The starting design is a 112-residue nanobody modelled against an RNA polymerase sigma-70 factor from Bacteroidaceae, or possibly one domain of it. Structures and outcomes throughout come from computation rather than measurement. Numbering is sequential along each chain, not by an antibody scheme.

Target: MFKTSELEELFKENYDALCMFSMHYVEGFEAAEDIVMDSFSKLYEKVSAGEKIVSPKLYLYQMTKNASIDYVRKKLNLSPIVWRVPSGCLKPRWMS

Starting nanobody: EVQLVESGGGLVQAGGSLRLSCVASGITLGNGFSAWYRQPPGNERDWVATIFISATRYADSVKGRFTVSRDNAKNTLYLQMNSLEPEDTATYYCWDYKNRIWGQGTLVTVSS

The two are predicted to dock like this:
């Protein structure tokens, strides 16, 4: 069974790559980071609930791609209050 | 009431150390994403460090000097800051991703 310690390693190894992948779709590193953090958070919830994840790395890329595409679609079709943004806008996390 | 409260800031000489605390109330930090950011005077908020479960990431400017940790029994996020430099002067904020909330900040001033 895939465990939380393995999820920590996936985060360390893949966070930057997933952000760069998301940026093929979205403008701005901040948006990419939000999408990738959301993907990891969702995977954490599934693993914690005991769900079997056959290919966690592939699953992360699929979630990130789908979320990136959804973000672009929503941005193009937005009313001003479609999603929440933290009040103190996050700065890009360069080289982290 | 839901809030994050930072403490431990103050005036310190270059080369010194400080430990910041961020106590969460009304929410549980848990194993999700929590982070420290800082806002130097007259500048925008910059990322400092992130913790997810027990994995940590740091901005290049603080690697080797700062350590983020979390004590879930105390519902508290920590930032140990060593070898402080004048460029570390800023208001430090904690951030909880799950609940999308910021603390009010604690000022750190590093003098020469």
């Amino acid at each position: 069974m895939f465990k939380t310690s393995e999820l920590e390693e996936l985060f360390k190894e893949n966070y930057d790559a997933l952000c760069m992948f998301s940026m093929h779709y979205v403008e701005g590193f901040e948006a990419a980071e939000d999408i990738v953090m959301d993907s990891f958070s969702k995977l954490y919830e599934k693993v914690s609930a005991g769900e079997k994840i056959v290919s966690p790395k592939l699953y992360l890329y699929q979630m990130t791609k789908n979320a990136s595409i959804d973000y672009v679609r929503k941005k193009l079709n937005l009313s001003p209050i479609v999603w929440r943004v933290p009040s103190g806008c996050l700065k890009p996390r360069w080289m982290s | 009431e839901v809030q994050l409260v930072e403490s431990g800031g103050g005036l310190v000489q270059a080369g010194g150390s400080l430990r910041l605390s961020c106590v969460a109330s009304g929410i549980t930090l848990g194993n999700g994403f929590s982070a420290w950011y800082r806002q130097p005077p007259g500048n925008e908020r910059d990322w400092v460090a992130t913790i997810f479960i027990s994995a940590t990431r740091y901005a290049d400017s603080v690697k080797g000097r700062f350590t983020v940790s979390r004590d879930n029994a105390k519902n508290t996020l920590y930032l140990q800051m060593n070898s402080l430099e004048p460029e570390d002067t800023a208001t430090y904020y904690c951030w909880d991703y799950k609940n999308r909330i910021w603390g009010q900040g604690t000022l750190v001033t590093v003098s020469s």

The nanobody's CDR2 lies across a helical surface, with Phe52 against target Leu7, Phe11, Phe40 and Tyr44, and Ile53 against target Thr4, Leu7, Glu8 and Tyr44. Binder Ser54 hydrogen-bonds to target Glu8, Ala55 rests against target Glu8, Phe11 and Lys12, and Arg57 forms a salt bridge with target Asp16. CDR1 and CDR3 add contacts through Asn31, Phe33 and Tyr97. Each round makes replacements in the reference, the best design so far, and is compared with it.

Round 1 combines Tyr58Phe and Arg100Ser, and predicted affinity is lower. Neither position, in CDR2 and CDR3 respectively, touches the target consistently before or after. The pose moves and binder Asn31 loses its hydrogen bond to target Tyr44, although Tyr97 gains contacts, so any effect appears indirect.

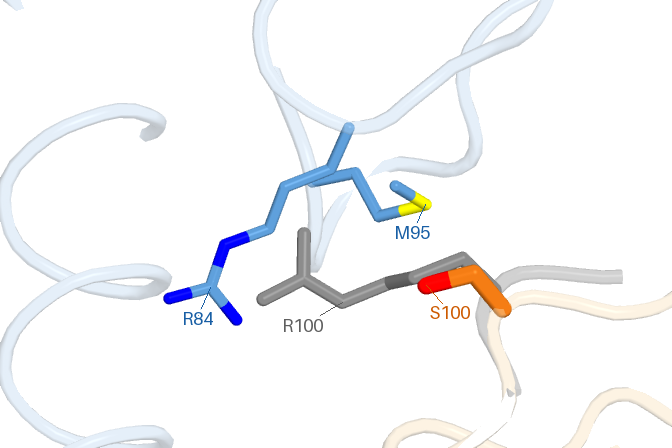
Arg100Ser near target Arg84 and Met95, with the old side chain gray, the new one orange and target residues blue. Dashes in these pictures mark polar contacts in a single prediction; the text follows the consensus of the predictions, so the two can differ.

In round 2, Ser34Gln with Ile53Leu is strongly disfavored by the calculation. CDR1 position 34 makes no lasting contact, and Leu53 keeps the neighbors of Ile53. However, the nanobody shifts, losing the hydrogen bonds from Asn31 to target Tyr44 and from the Ser54 backbone to target Glu8. A new salt bridge between binder Arg100 and target Asp38 apparently does not compensate.

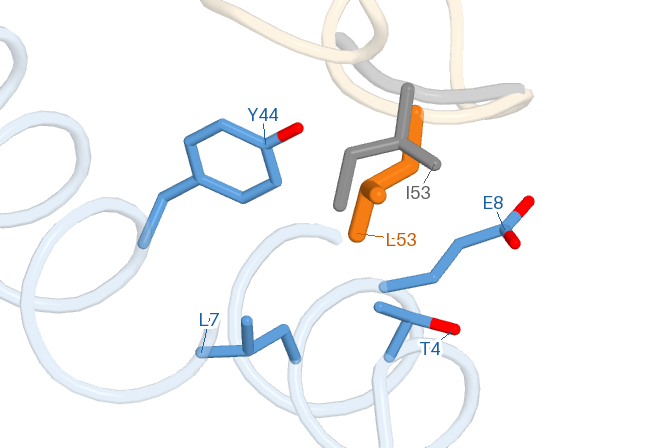
Ile53Leu with target Thr4, Leu7, Glu8 and Tyr44.

Ile53Trp and Arg100Tyr, in round 3, are predicted to be highly deleterious. The variant cannot be placed reliably, so its contacts are unknown. Tryptophan may be too bulky for the space Ile53 fills between target Leu7 and Tyr44, though the replacements are not separated.

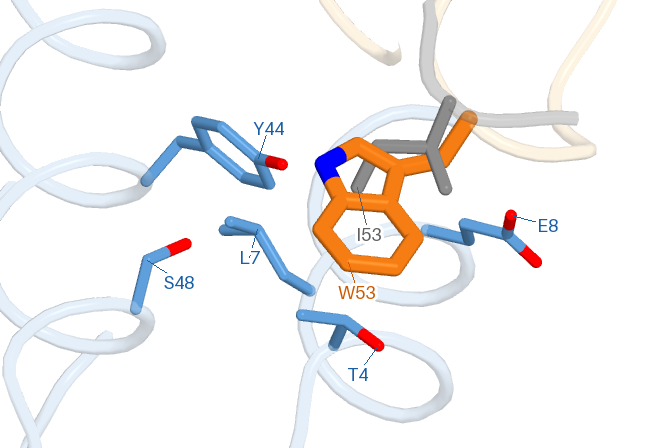
Ile53Trp, with the variant laid onto the earlier pose, near target Thr4, Leu7, Glu8 and Tyr44.

Round 4 introduces Arg57Asn and Trp95Met, giving much lower predicted affinity. The binding mode is again uncertain. Binder Arg57 lies along target Phe11 and Tyr15 while pairing with Asp16, a role that short, neutral asparagine is unlikely to fill. Binder Trp95 has no regular target contact but might support CDR3.

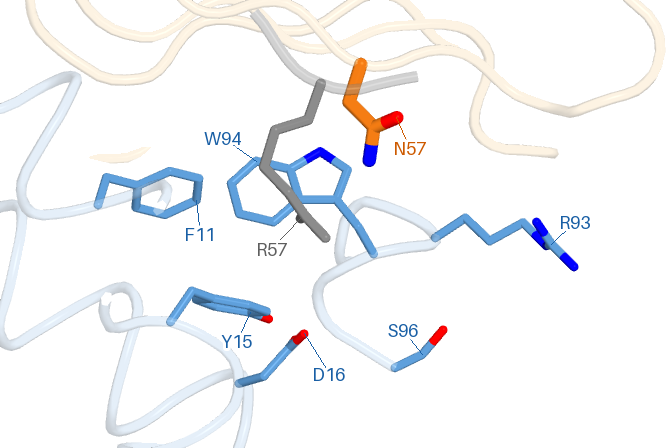
Arg57Asn with target Phe11, Tyr15 and Asp16.

For round 5, Tyr58Leu plus Tyr97Asn is predicted to be beneficial. Position 58 stays clear of the target. Tyr97 lies against target Met37 and Asp38 and hydrogen-bonds to the backbone of Asp34 and Asp38; in the shifted pose, Asn97 simply hydrogen-bonds to Asp38. An amide suits a carboxylate partner, but these contacts do not clearly explain the gain. Both replacements enter the reference.

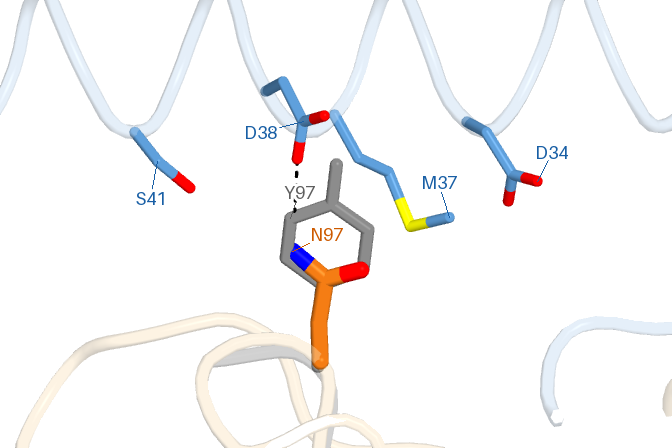
Tyr97Asn with target Asp34, Met37, Asp38 and Ser41.

Round 6 pairs Ile53Tyr with Ala55Lys, which the calculation heavily disfavors. No dependable arrangement of the complex emerges. Both replacements enlarge CDR2 side chains that already lie against the target, suggesting crowding, and lysine could also bring a like charge near target Lys12.

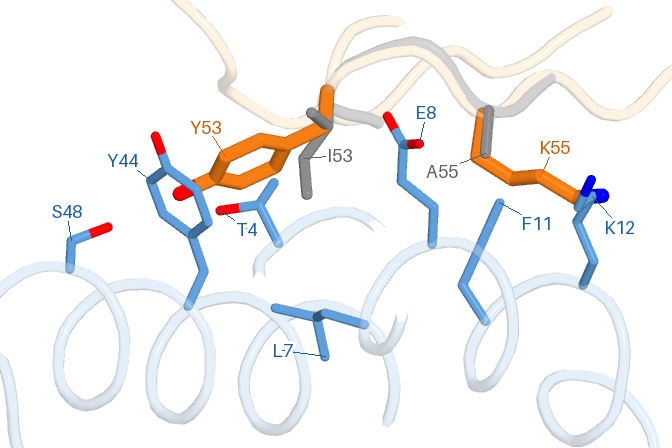
Ile53Tyr and Ala55Lys, with the variant laid onto the earlier pose, near target Leu7, Glu8, Lys12 and Tyr44.

With Phe52Leu and Asn97His in round 7, predicted affinity falls. Binder Phe52 spans target Leu7, Phe11, Phe40 and Tyr44, whereas Leu52, in an altered pose, reaches only Phe11. His97 keeps the hydrogen bond to target Asp38 and adds contact with Asp34 and Met37. Loss of the ring from a largely aromatic patch is the likelier cost.

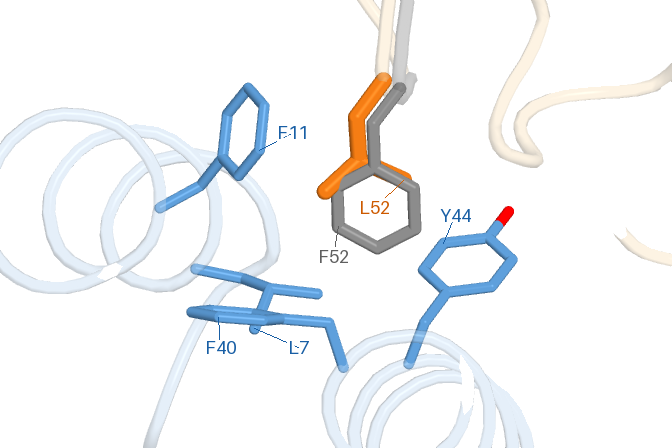
Phe52Leu with target Leu7, Phe11, Phe40 and Tyr44.

Round 8 changes CDR1 through Asn31Val and Phe33Leu, a pair predicted to be deleterious. Val31 still touches target Tyr44 but cannot offer asparagine's side-chain hydrogen bond. Leu33 retains target Met37 while giving up Phe11 and Phe40. The pose also moves, separating binder Ile53 from target Tyr44, so several losses may contribute.

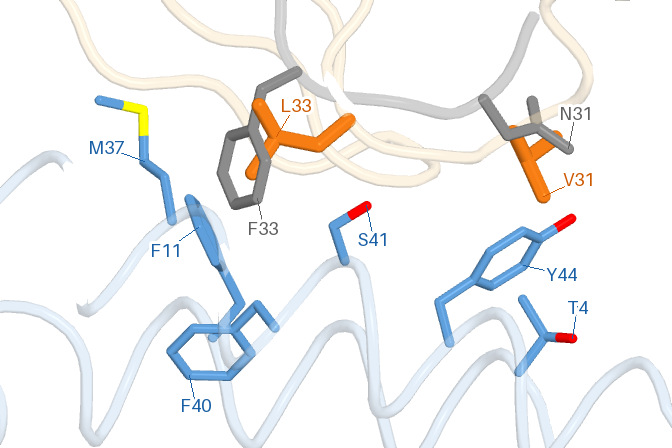
Phe33Leu and Asn31Val with target Phe11, Met37, Phe40 and Tyr44.

Asn97His and Arg100Lys, in round 9, are favored by the calculation. In the reference, binder Arg100 now forms a salt bridge with target Asp38, and Lys100 preserves it. His97 maintains its position's hydrogen bond to that aspartate while also resting against target Asp34 and Met37. This added packing may help, which would support blaming Phe52Leu in round 7. Both replacements are carried forward.

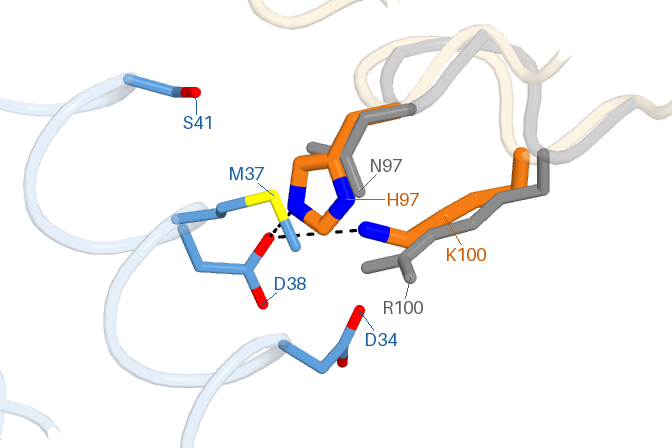
Asn97His and Arg100Lys with target Asp34, Met37, Asp38 and Ser41.

Round 10 tests Ala55Trp with Lys100Arg, and predicted affinity drops sharply. Trp55 keeps alanine's partners, target Glu8, Phe11 and Lys12, and Arg100 pairs with both target Asp34 and Asp38. Yet the nanobody shifts, drawing Phe52 away from target Tyr44 and Arg57 away from target Phe11 and Tyr15. The large ring plausibly displaces CDR2, outweighing the added charge pairing.

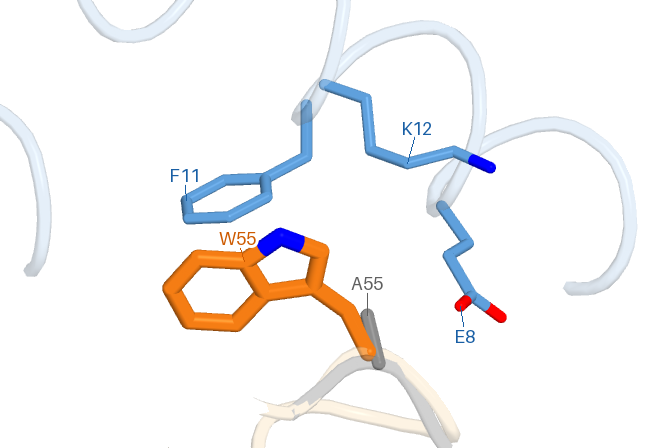
Ala55Trp, with the old binder laid onto the new pose, beside target Glu8, Phe11 and Lys12.

In round 11, Ala55Tyr and Arg57Ala are predicted to be strongly deleterious. Tyr55 retains the contacts of alanine, but the pose changes and binder Phe52 again leaves target Tyr44. Ala57 loses both the packing against target Phe11 and Tyr15 and the salt bridge to Asp16. Either extra bulk or the shortened side chain could be responsible.

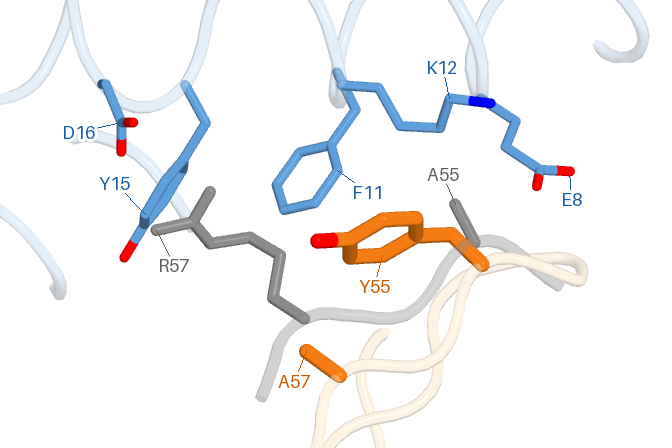
Ala55Tyr and Arg57Ala with target Glu8, Phe11, Lys12, Tyr15 and Asp16.

The calculation disfavors round 12, Ile53Val with Ser54Leu. The shorter Val53 keeps target Glu8 and Tyr44 but no longer reaches Thr4 or Leu7. Leu54 retains the backbone hydrogen bond to target Glu8 but lacks serine's hydroxyl for the side-chain bond. Binder Ala55 also loses its backbone bond to that glutamate, suggesting a looser grip on this helix.

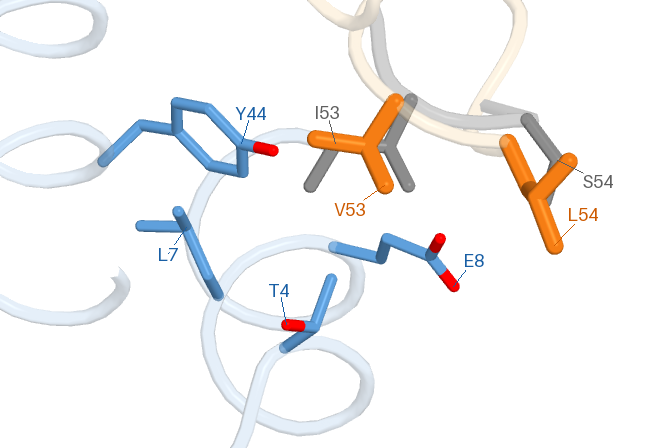
Ile53Val and Ser54Leu with target Thr4, Leu7, Glu8 and Tyr44.

Round 13, Asn31Ile with Arg57Tyr, has far lower predicted affinity. Ile31 contacts target Tyr44 and Glu45 without asparagine's hydrogen bond. Tyr57 touches target Phe11 and Trp94 but gives up Tyr15 and the Asp16 salt bridge. As the pose moves, binder Phe52 and Ala55 also lose packing. An aromatic ring seems a poor substitute for arginine's reach and charge.

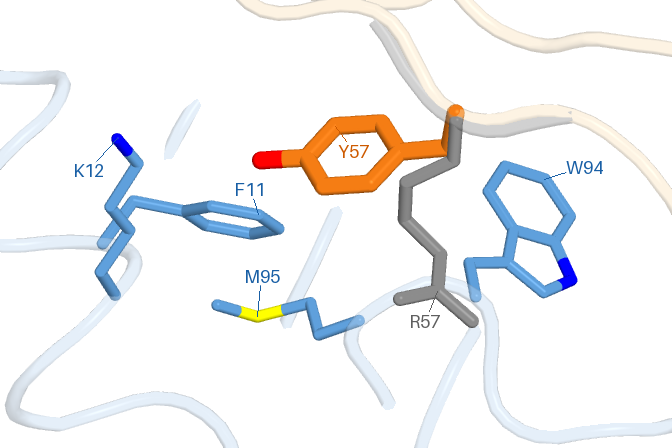
Arg57Tyr, with the old binder laid onto the new pose, near target Phe11, Lys12, Trp94 and Met95.

Phe33Leu returns alongside Ser54Glu in round 14, and the combination is predicted to be deleterious. Leu33 again contacts only target Met37. Glu54 keeps the backbone bond to target Glu8 but replaces a hydrogen-bonding hydroxyl with a nearby negative charge, which is probably repulsive. Binder Asn31 also loses its hydrogen bond to target Tyr44.

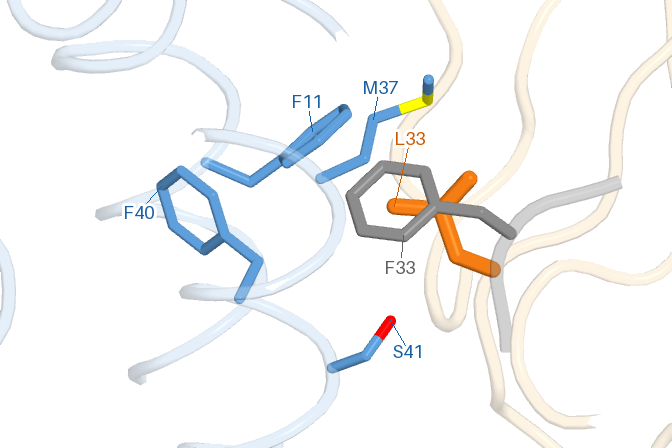
Phe33Leu with target Phe11, Met37, Phe40 and Ser41.

For Phe52Met and Ser54Trp, in round 15, predicted affinity is much lower. The placement is too uncertain to assign contacts. Methionine lacks the flat ring that fits the target's aromatic patch, and tryptophan puts considerable bulk where serine bonds to target Glu8; either might unsettle CDR2.

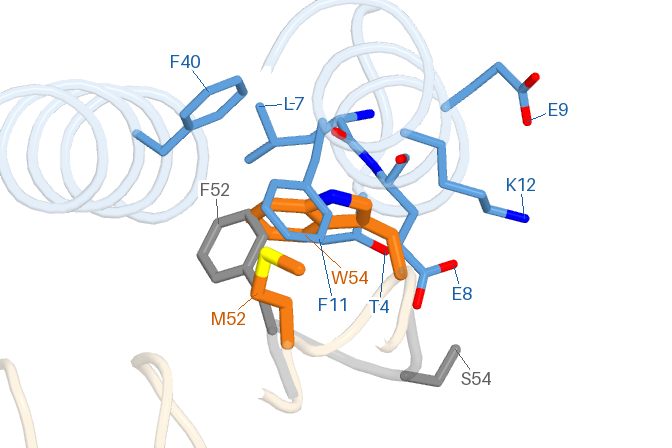
Ser54Trp and Phe52Met, with the variant laid onto the earlier pose, near target Leu7, Glu8, Phe11 and Phe40.

Round 16 joins Ala55His to Lys100Val and is strongly disfavored by the calculation. The model offers no trustworthy orientation. Histidine is another large side chain in alanine's position beside target Glu8, Phe11 and Lys12, while valine cannot replace lysine's salt bridge to target Asp38.

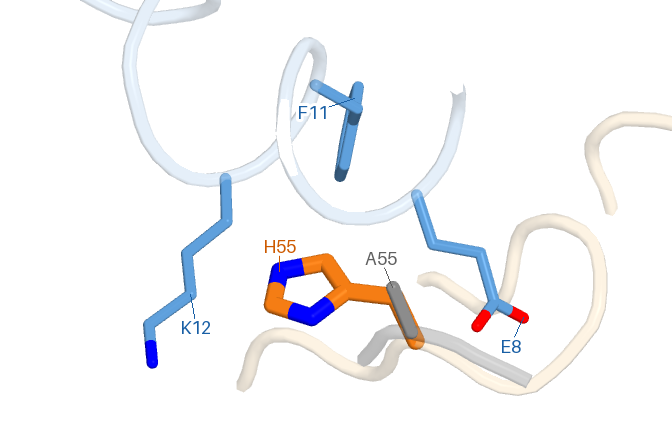
Ala55His with target Glu8, Phe11 and Lys12.

In round 17, Phe33Val with His97Phe is predicted to be beneficial. Val33 leaves target Phe11 and Met37, touching Phe40 and Ser41. Phe97 gives up histidine's hydrogen bond and lies against target Met37 and Asp38. The nanobody repositions and engages its framework: Tyr37 hydrogen-bonds to target Asp34, and Trp47 meets target Glu33 and Met37. These gains may outweigh the loss of binder Asn31's hydrogen bond and some CDR2 packing. Since both Leu33 variants are disfavored, shrinking position 33 does not by itself explain the result. The pair joins the reference.

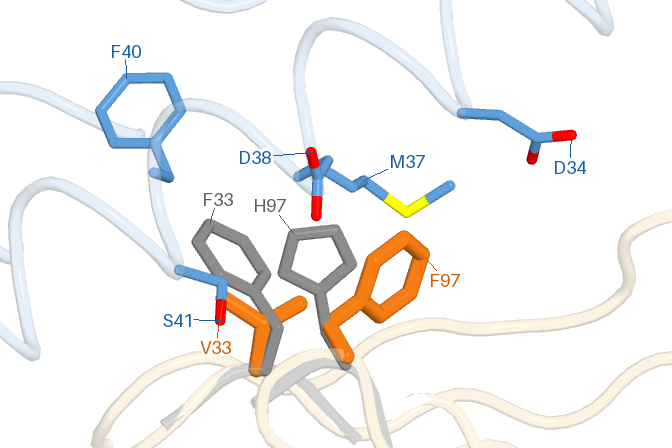
His97Phe and Phe33Val, with the old binder laid onto the new pose, near target Met37, Asp38, Phe40 and Ser41.

Round 18 applies Ile53Leu and Phe97Asn, and predicted affinity is far lower. Leu53 adds target Tyr44 to isoleucine's partners, and Asn97 adds hydrogen bonds to target Asp38, Ser41 and the Met37 backbone. The pose shifts, however, and binder Trp47 leaves target Met37, while Ala55 loses its backbone bond to target Glu8. The local gains do not explain the outcome, which echoes that of the Leu53 variant in round 2.

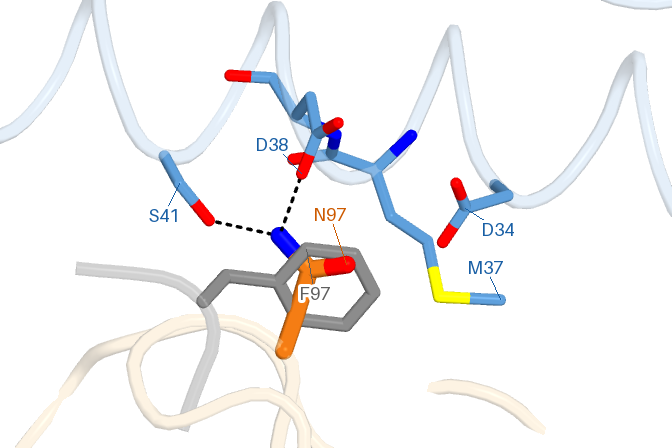
Phe97Asn with target Asp34, Met37, Asp38 and Ser41.

Arg57Ile and Phe97Arg, in round 19, are predicted to be markedly deleterious. Ile57 keeps target Phe11 and Tyr15 but cannot pair with Asp16. Arg97 forms salt bridges with target Asp34 and Asp38, yet in the altered pose binder Tyr37 and Lys100 lose their bonds to those same residues. The new arginine may merely compete for acids that already have partners.

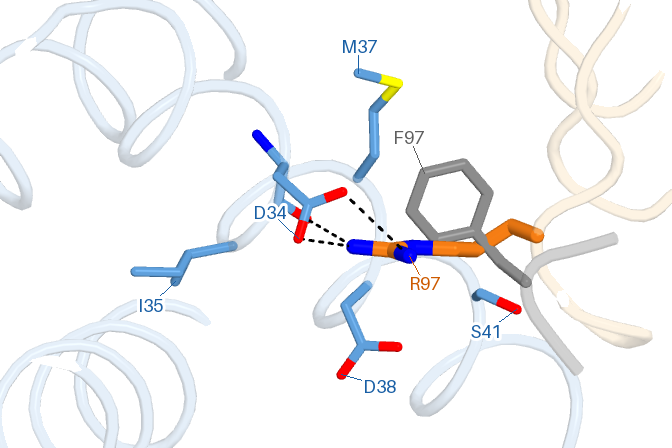
Phe97Arg with target Asp34, Met37, Asp38 and Ser41.

The best design overall is that of round 17, which differs from the start by Phe33Val, Tyr58Leu, Tyr97Phe and Arg100Lys. Its predicted affinity is much higher than the starting design's, and its interface is modelled with confidence.

Final nanobody: EVQLVESGGGLVQAGGSLRLSCVASGITLGNGVSAWYRQPPGNERDWVATIFISATRLADSVKGRFTVSRDNAKNTLYLQMNSLEPEDTATYYCWDFKNKIWGQGTLVTVSS

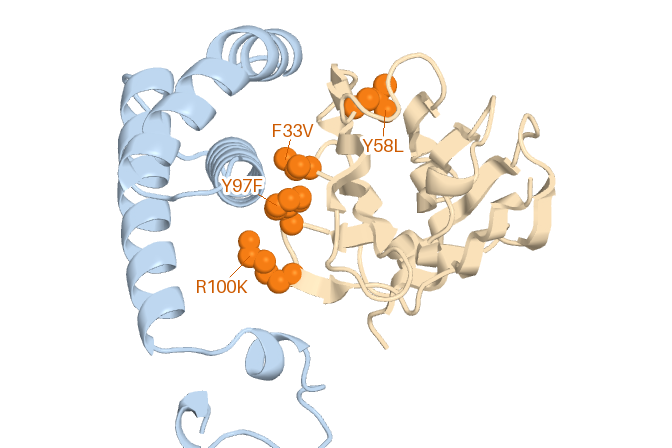
The final complex, with the target pale blue, the binder pale orange and side chains differing from the start as orange spheres.

Because replacements come in pairs, the preferences of individual positions remain inferences. The predictions favor a closely fitted CDR2: aromatic Phe52 against target Leu7, Phe11 and Tyr44, branched Ile53 beside it, small polar Ser54 bonding to target Glu8, compact Ala55, and long, positively charged Arg57 reaching target Asp16. Every variant altering one of these five positions is disfavored.

Around target Met37 and Asp38 there is more freedom. The calculation favors binder Val33 together with hydrophobic Phe97, supported by framework Tyr37 and Trp47. In that design, binder Arg45, Lys98 and Lys100 pair with target Asp34, Glu45 and Asp38, respectively. The predictions argue against bulk at binder positions 53 to 55, an acid facing target Glu8, and removal of the charge at position 57. They also suggest that added hydrogen bonds or salt bridges are a poor trade when the nanobody shifts and loses established contacts.